The starting design is a 66-residue minibinder with two helices joined by a long loop, set against a molybdenum cofactor biosynthesis protein from Actinomycetes.

Target: MSEHTTPTPGTAQPHATDPGSAHRHAVVIVASTRAAAGQAEDTTGPVLVAWLRDRGFAVPDAVVVADGEPVRDALLAALTSHPRVIVTTGGTGLSPTDHTPEMTEPLLERRLPGLVHALAARGAESTPTAVLSRGAAGTVGRTFVVNLPGSTGGVRDGIAVLDPILDHLCGQLEGRHEH

Starting binder: DDEEEEDDELVKRALEILEQLLENGNGRFEIRFDDDDDEEYSPVYKRIKRLRKRIIEALKKRRRRR

Folding the sequences together gives this model.
């Protein structure tokens, strides 16, 4: 090894705070009827909030709503605040109460099917049943919206796909280009 | 017609959710009252902007009454 003294770096926080994200905020929505009723603990909202805060977004604690139309209400409320990113977790499977994609898709102006494919492919590396998730991804105005599964494993797989592209995606929505 | 009544109910529900976001933000969430430029004109986005204007007016009214 060269004789450079390698100081122990602090945290990843200096690299997570990009000057280009100074005005970015995000909203995390948890779709869970049981959690909304206080009958289950929200285990995925905090993970998403912590991740986005670490990437320099201003992010409140997650909003927990019941499945179905309450998800659409939360999406519309969040959109009125002009967030750069909205992430939902839960309600993407095949159970009778899973309606998050149907509440999300009518709001999207542009769809990102390649991203949906990448999310499914990454989830399948963890469990074959991940391909049954029906989450949507796309944009409305200058907001990116993505549905993630309700399990902690599904959320972490989602983060793994989103994290490498998040700054570039937000930059495009903000109008960043070579000029 | 029925769209206006739906918007009234959406404004009520959106205010409840936005107040939760403000409480949950611990200073990390603000609703900016300045408008952005209108680069998208889809019917969905136009509705969002109408709802936003009404929400901002309602929030300002609640703050003044306190």
């Amino acid at each position: 090894m060269s004789e450079h003294t390698t100081p122990t770096p602090g945290t990843a926080q200096p690299h997570a705070t990009d000057p280009g994200s100074a005005h970015r905020h995000a909203v995390v929505i948890v779709a869970s009827t049981r959690a909304a009723a206080g009958q289950a603990e929200d285990t995925t909202g905090p993970v998403l909030v912590a991740w986005l805060r670490d990437r320099g977004f201003a992010v409140p604690d997650a909003v927990v709503v019941a499945d179905g139309e309450p998800v659409r209400d939360a999406l519309l409320a969040a959109l009125t605040s002009h967030p750069r990113v909205i992430v939902t977790t839960g309600g993407t499977g095949l159970s009778p109460t899973d309606h998050t994609p149907e509440m999300t898709e009518p709001l999207l102006e542009r769809r990102l099917p390649g991203l949906v494919h990448a999310l499914a492919a990454r989830g399948a590396e963890s469990t074959p049943t991940a391909v049954l998730s029906r989450g949507a991804a796309g944009t409305v105005g200058r907001t990116f919206v993505v549905n993630l599964p309700g399990s902690t494993g599904g959320v972490r797989d989602g983060i793994a796909v989103l994290d490498p592209i998040l700054d570039h995606l937000c930059g495009q929505l903000e109008g960043r280009h070579e000029h | 017609d029925d769209e206006e009544e739906e918007d009234d109910e959406l404004v009520k529900r959106a205010l409840e959710i936005l107040e939760q976001l403000l409480e949950n933000g611990n200073g990390r969430f603000e609703i900016r009252f300045d408008d952005d430029d209108d680069e998208e004109y889809s019917p969905v986005y136009k509705r969002i902007k109408r709802l936003r204007k009404r929400i901002i007016e309602a929030l300002k009214k609640r703050r003044r009454r306190r």

The binder's first helix lays A14, I17 and L21 along a target surface running from A77 to V27, while its R13 forms a salt bridge with target D73. The loop passes target H25, S81 and E109, and the second helix rests against L79, T80 and H82. Every structure and effect here comes from computation, not experiment.

Problem: How would binding shift if the loop took on E to P at position 39 and E to S at position 40?

Solution: It is predicted to strengthen, and this design becomes the incumbent. Binder E40 sits near target E109, acid against acid, whereas S40 hydrogen-bonds to it. Relief of that repulsion is a plausible cause, though P39, which only grazes target R142, may contribute.

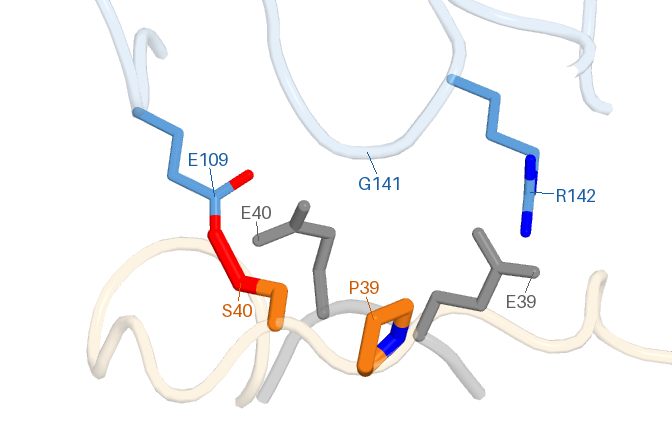
E to S at 40 and E to P at 39 near target E109, G141 and R142, with old side chains gray, new ones orange and target residues blue. Throughout, dashed lines are the polar contacts of just the one model drawn; a bond that most other predictions lack is treated as absent in the text.

Problem: What happens with L to D at position 18 and D to W at position 37?

Solution: Predicted binding falls sharply, and the model cannot place the binder reliably. In the first helix, L18 leans on target T80, where a charge may be costly. Loop residue D37 only brushes target R142, but its replacement could also matter.

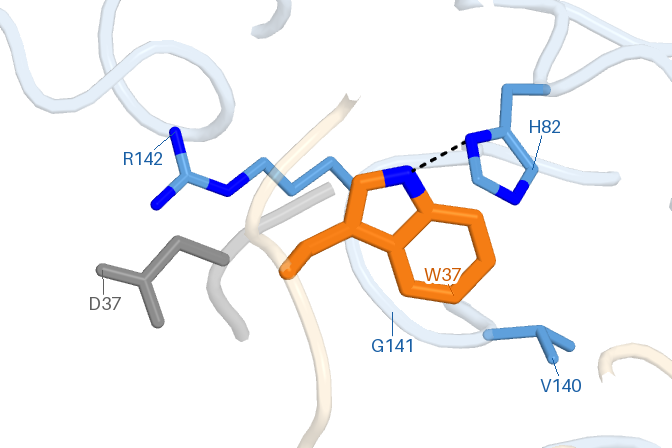
D to W at 37, with target H82, V140, G141 and R142.

Problem: Is binding preserved with R to G at position 32 and Y to D at position 45?

Solution: Yes, essentially, in the prediction, and the incumbent stays. The second helix gives up Y45's contact with target V140 and G141, while G32 in the loop makes backbone hydrogen bonds to target S81 and H82. Gain and loss may cancel.

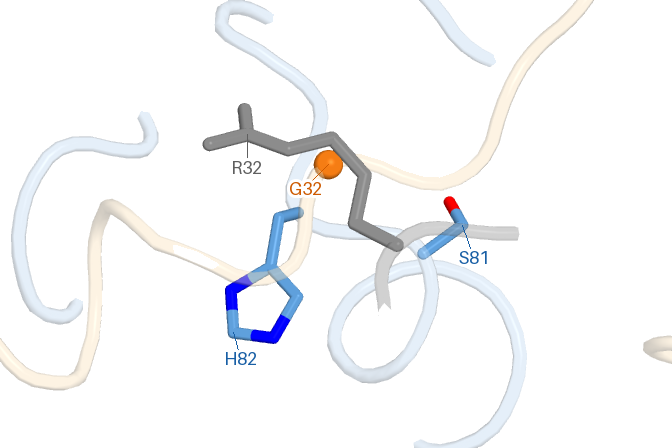
R to G at 32, with target S81 and H82.

Problem: Do R to A at position 28 and I to E at position 55 raise binding?

Solution: They don't; predicted binding drops steeply, with no dependable pose. Loop residue R28 lies against target R53 and V59, and I55 in the second helix covers target T80. Shortening one or charging the other could remove useful packing.

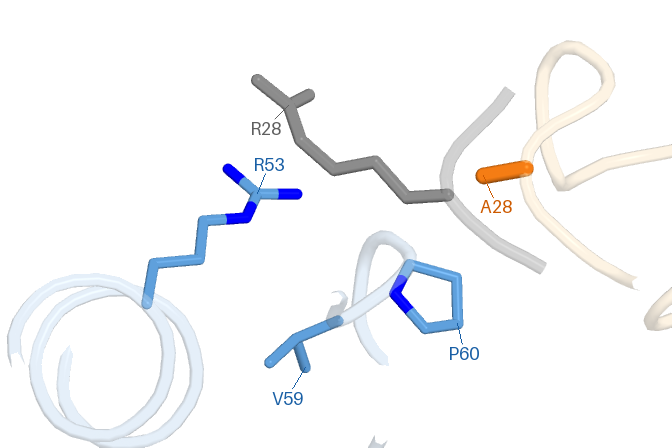
R to A at 28, laid onto the earlier pose, with target R53, V59 and P60.

Problem: Is the variant with R to D at position 28 and R to Q at position 52 an improvement or a regression?

Solution: A large predicted regression. An acid might seem a good partner for target R53, but D28 makes no lasting contact and the binder shifts. In the second helix, Q52 still engages target T80 and H82, so suspicion leans toward position 28, without proof.

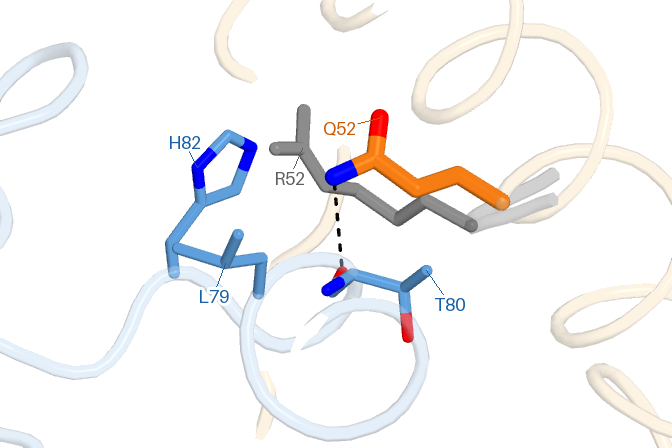
R to Q at 52, with the old binder laid onto the new pose, beside target L79, T80 and H82.

Problem: How would binding respond to I to H at position 17 and D to H at position 34?

Solution: It would likely weaken greatly, and no trustworthy pose emerges. Binder I17 nestles against target D73, A74 and A77, and those small nonpolar alanines probably suit isoleucine better than a polar ring. Loop residue D34 scarcely reaches target H82.

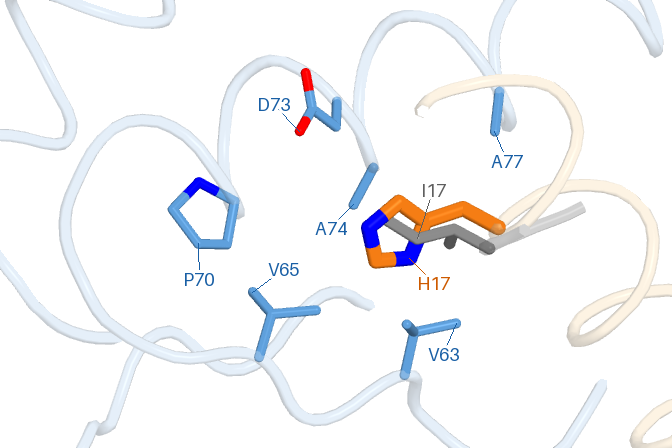
I to H at 17, with target V63, V65, P70, D73, A74 and A77.

Problem: Does binding shift with Y to F at position 45 and I to V at position 48?

Solution: It shifts downward in the prediction. In the second helix, F45 keeps target G141 but loses V140, and the shorter V48 keeps L79 but trades L107 for T80. Thinner packing may be responsible.

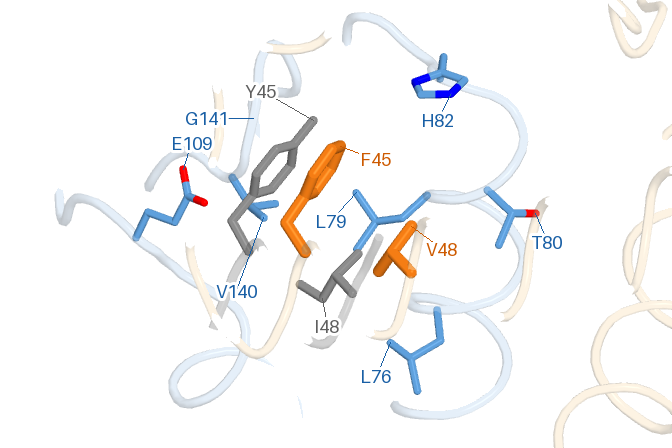
I to V at 48 and Y to F at 45, with target L76, L79, T80, E109, V140 and G141.

Problem: Does binding survive R to W at position 28 and Y to H at position 45?

Solution: It is predicted to be reduced. W28 does not take over arginine's contacts with target R53 and V59, and the pose moves. H45 leaves target V140 and G141 to hydrogen-bond with E109, apparently without making up the difference.

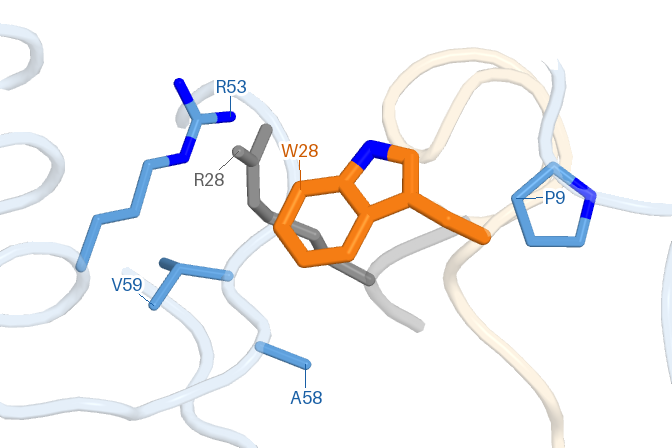
R to W at 28, with the old binder laid onto the new pose, beside target R53, A58 and V59.

Problem: Say whether L to P at position 18 and N to P at position 26 raise binding.

Solution: They don't; computed binding plunges and the placement becomes uncertain. Proline removes L18's contact with target T80 and probably disrupts the first helix. N26 has no regular target partner, though proline could distort the loop there.

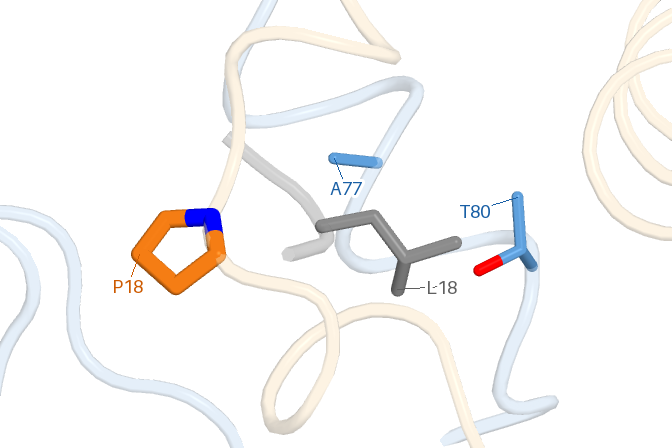
L to P at 18, laid onto the earlier pose, with target A77 and T80.

Problem: Are A to L at position 14 and I to L at position 55 a step forward or back?

Solution: A large predicted step forward, giving a new incumbent. In the first helix, A14 reaches only target A77, while L14 spans D73, L76 and A77. L55 stays on target T80 as the pose adjusts. Added nonpolar burial at 14 is the likelier cause, though neither change is tested alone.

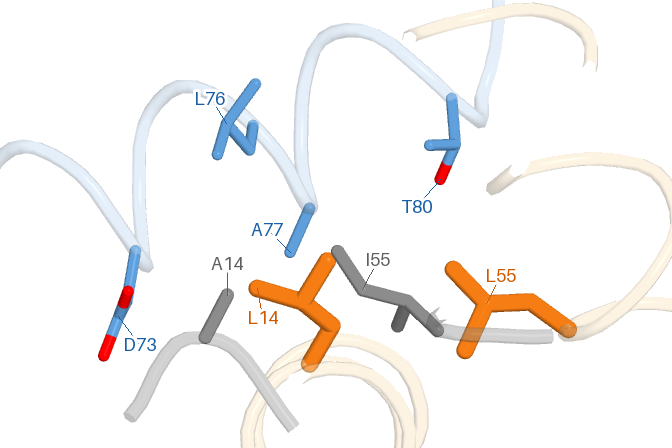
A to L at 14 and I to L at 55, with target D73, L76, A77 and T80.

Problem: How would binding shift with Y to M at position 45 and R to L at position 63?

Solution: It would probably not shift, so neither change is kept. M45 touches target V140 and G141 as tyrosine does, suggesting that a ring is unnecessary. Position 63, late in the second helix, stays clear of the target.

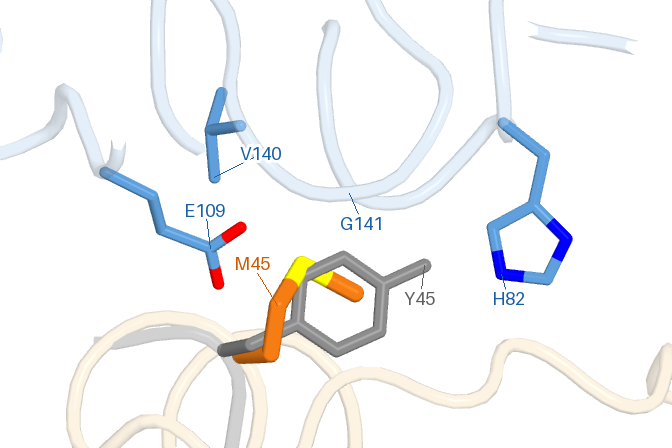
Y to M at 45, with target H82, E109, V140 and G141.

Problem: Can you tell how binding moves with L to Q at position 18 and R to E at position 52?

Solution: It moves far downward in the model. Q18 gains a hydrogen bond to target T80, but E52 loses arginine's bond to that residue's backbone, despite bonding to H82. Glutamate cannot donate to a backbone carbonyl, and a polar residue at 18 may add to the cost.

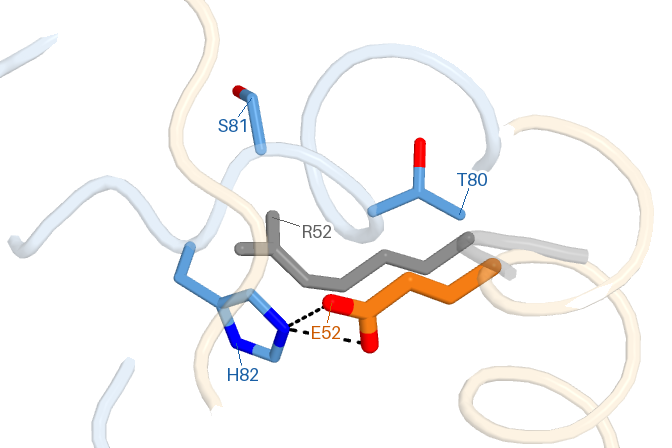
R to E at 52, with target T80, S81 and H82.

Problem: Is binding preserved with E to L at position 30 and F to I at position 33?

Solution: Yes, predicted binding is about level, and the incumbent remains. In the loop, L30 adds packing and a backbone hydrogen bond with target H25, while binder N24 loses its packing against target D61. Position 33 stays unengaged. New contacts need not bring a net gain.

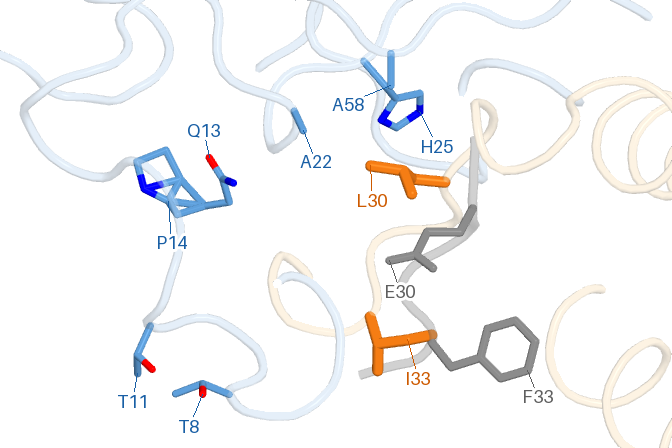
E to L at 30 and F to I at 33, with target residues including A22, H25 and A58.

Problem: Do L to F at position 18 and R to D at position 63 raise binding?

Solution: They don't; they are predicted to lower it. F18 settles against target S81, which leucine only skims, and D63 makes no contact. Binder R47 now approaches target R72, a possible repulsion, but the cause is unclear.

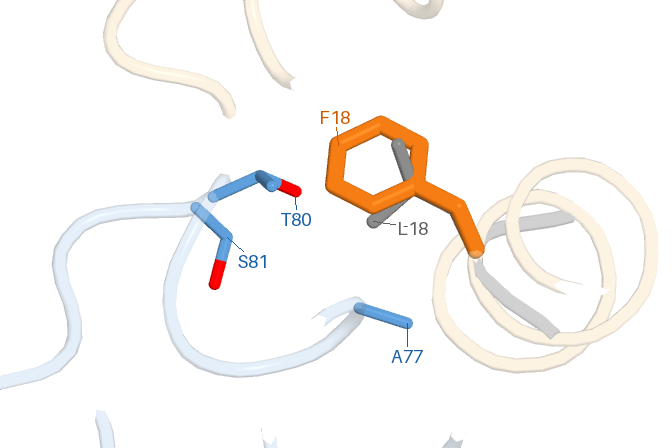
L to F at 18, with target A77, T80 and S81.

Problem: Is S to K at position 40, with Y to W at position 45, an improvement or a regression?

Solution: A predicted regression. Despite its opposite charge, K40 fails to engage target E109, and serine's hydrogen bond is gone. W45 extends its contacts to target H82, which seemingly does not compensate.

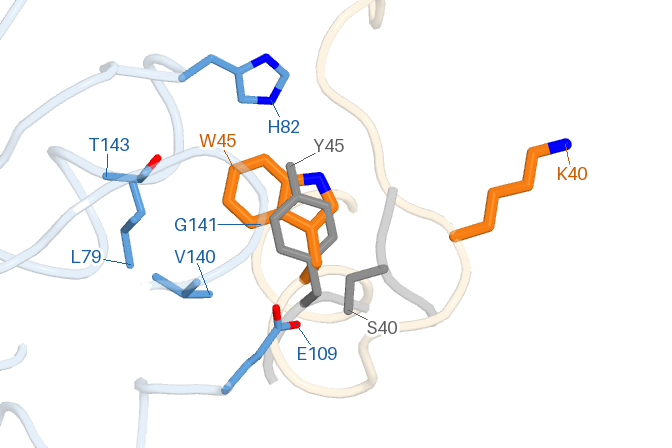
Y to W at 45 and S to K at 40, with target H82, E109, V140 and G141.

Problem: How would binding shift with R to F at position 32 and D to E at position 36?

Solution: It would probably strengthen, and this design takes over as incumbent. Neither R32 nor F32 holds on to the target, and position 36 merely swaps a faint contact with target H82 for one with R142. Binder N24 gains a hydrogen bond to the backbone of target A62, but the contacts do not clearly explain the result.

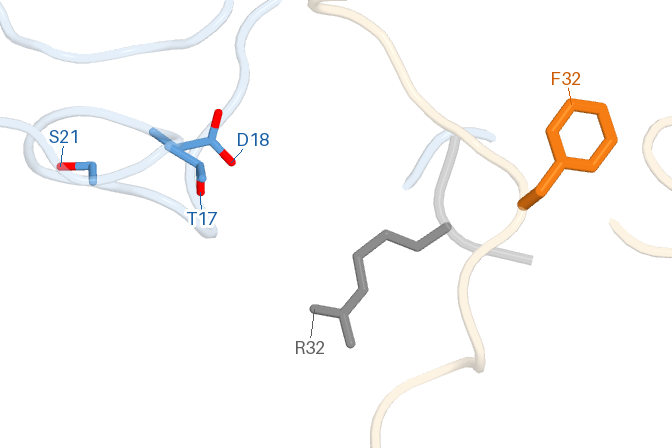
R to F at 32, with target T17, D18 and S21.

Problem: What becomes of binding with I to G at position 31 and S to N at position 40?

Solution: It is predicted to fall a long way. G31 loses isoleucine's contact with target S81, and N40 loses the bond to E109. Binder N24 also drops hydrogen bonds to target D61 and A62, suggesting a wider loosening.

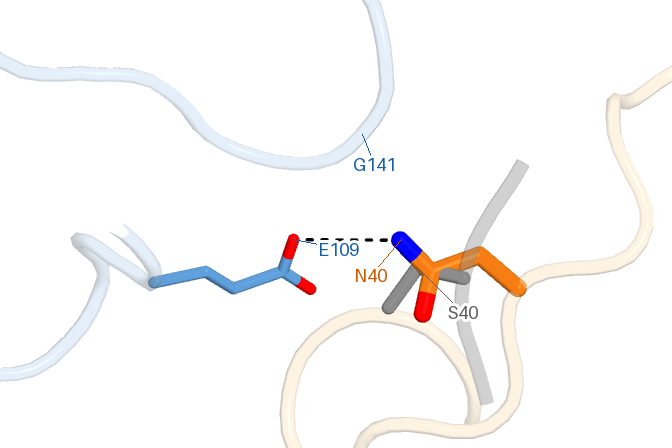
S to N at 40, with target E109 and G141.

The best design comes from round 16 and carries L14, F32, E36, P39, S40 and L55. Its interface is confidently modelled, and its predicted binding is far better than at the start.

Final binder: DDEEEEDDELVKRLLEILEQLLENGNGRFEIFFDDEDDPSYSPVYKRIKRLRKRLIEALKKRRRRR

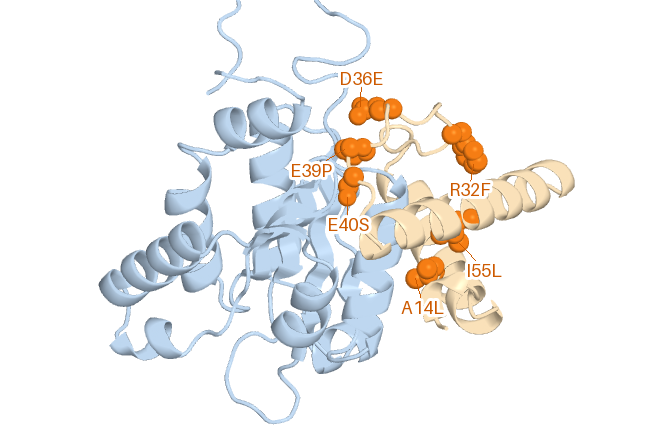
The final complex, with the target pale blue, the binder pale orange and the changed side chains as orange spheres.

What does this target want? Because the changes come in pairs, each preference is an inference. The predictions favor aliphatic side chains at binder positions 14, 17 and 21, covering the target from L76 and A77 to V27, with leucine retained at 18. They favor I48 and L55 around target T80, R52 bonding to its backbone, and F29 and I31 against S81. Beside target E109, serine fares best among the residues tried at 40. The modelled interface also keeps R13 paired with target D73 and N24 bonded to D61 and A62.

Position 45 accepts methionine as well as tyrosine, while every variant replacing R28 fares worse, despite its nearness to target R53. The predictions argue against polar or charged replacements at 17, 18 and 55, proline in the first helix, and choosing a residue for opposite charge alone.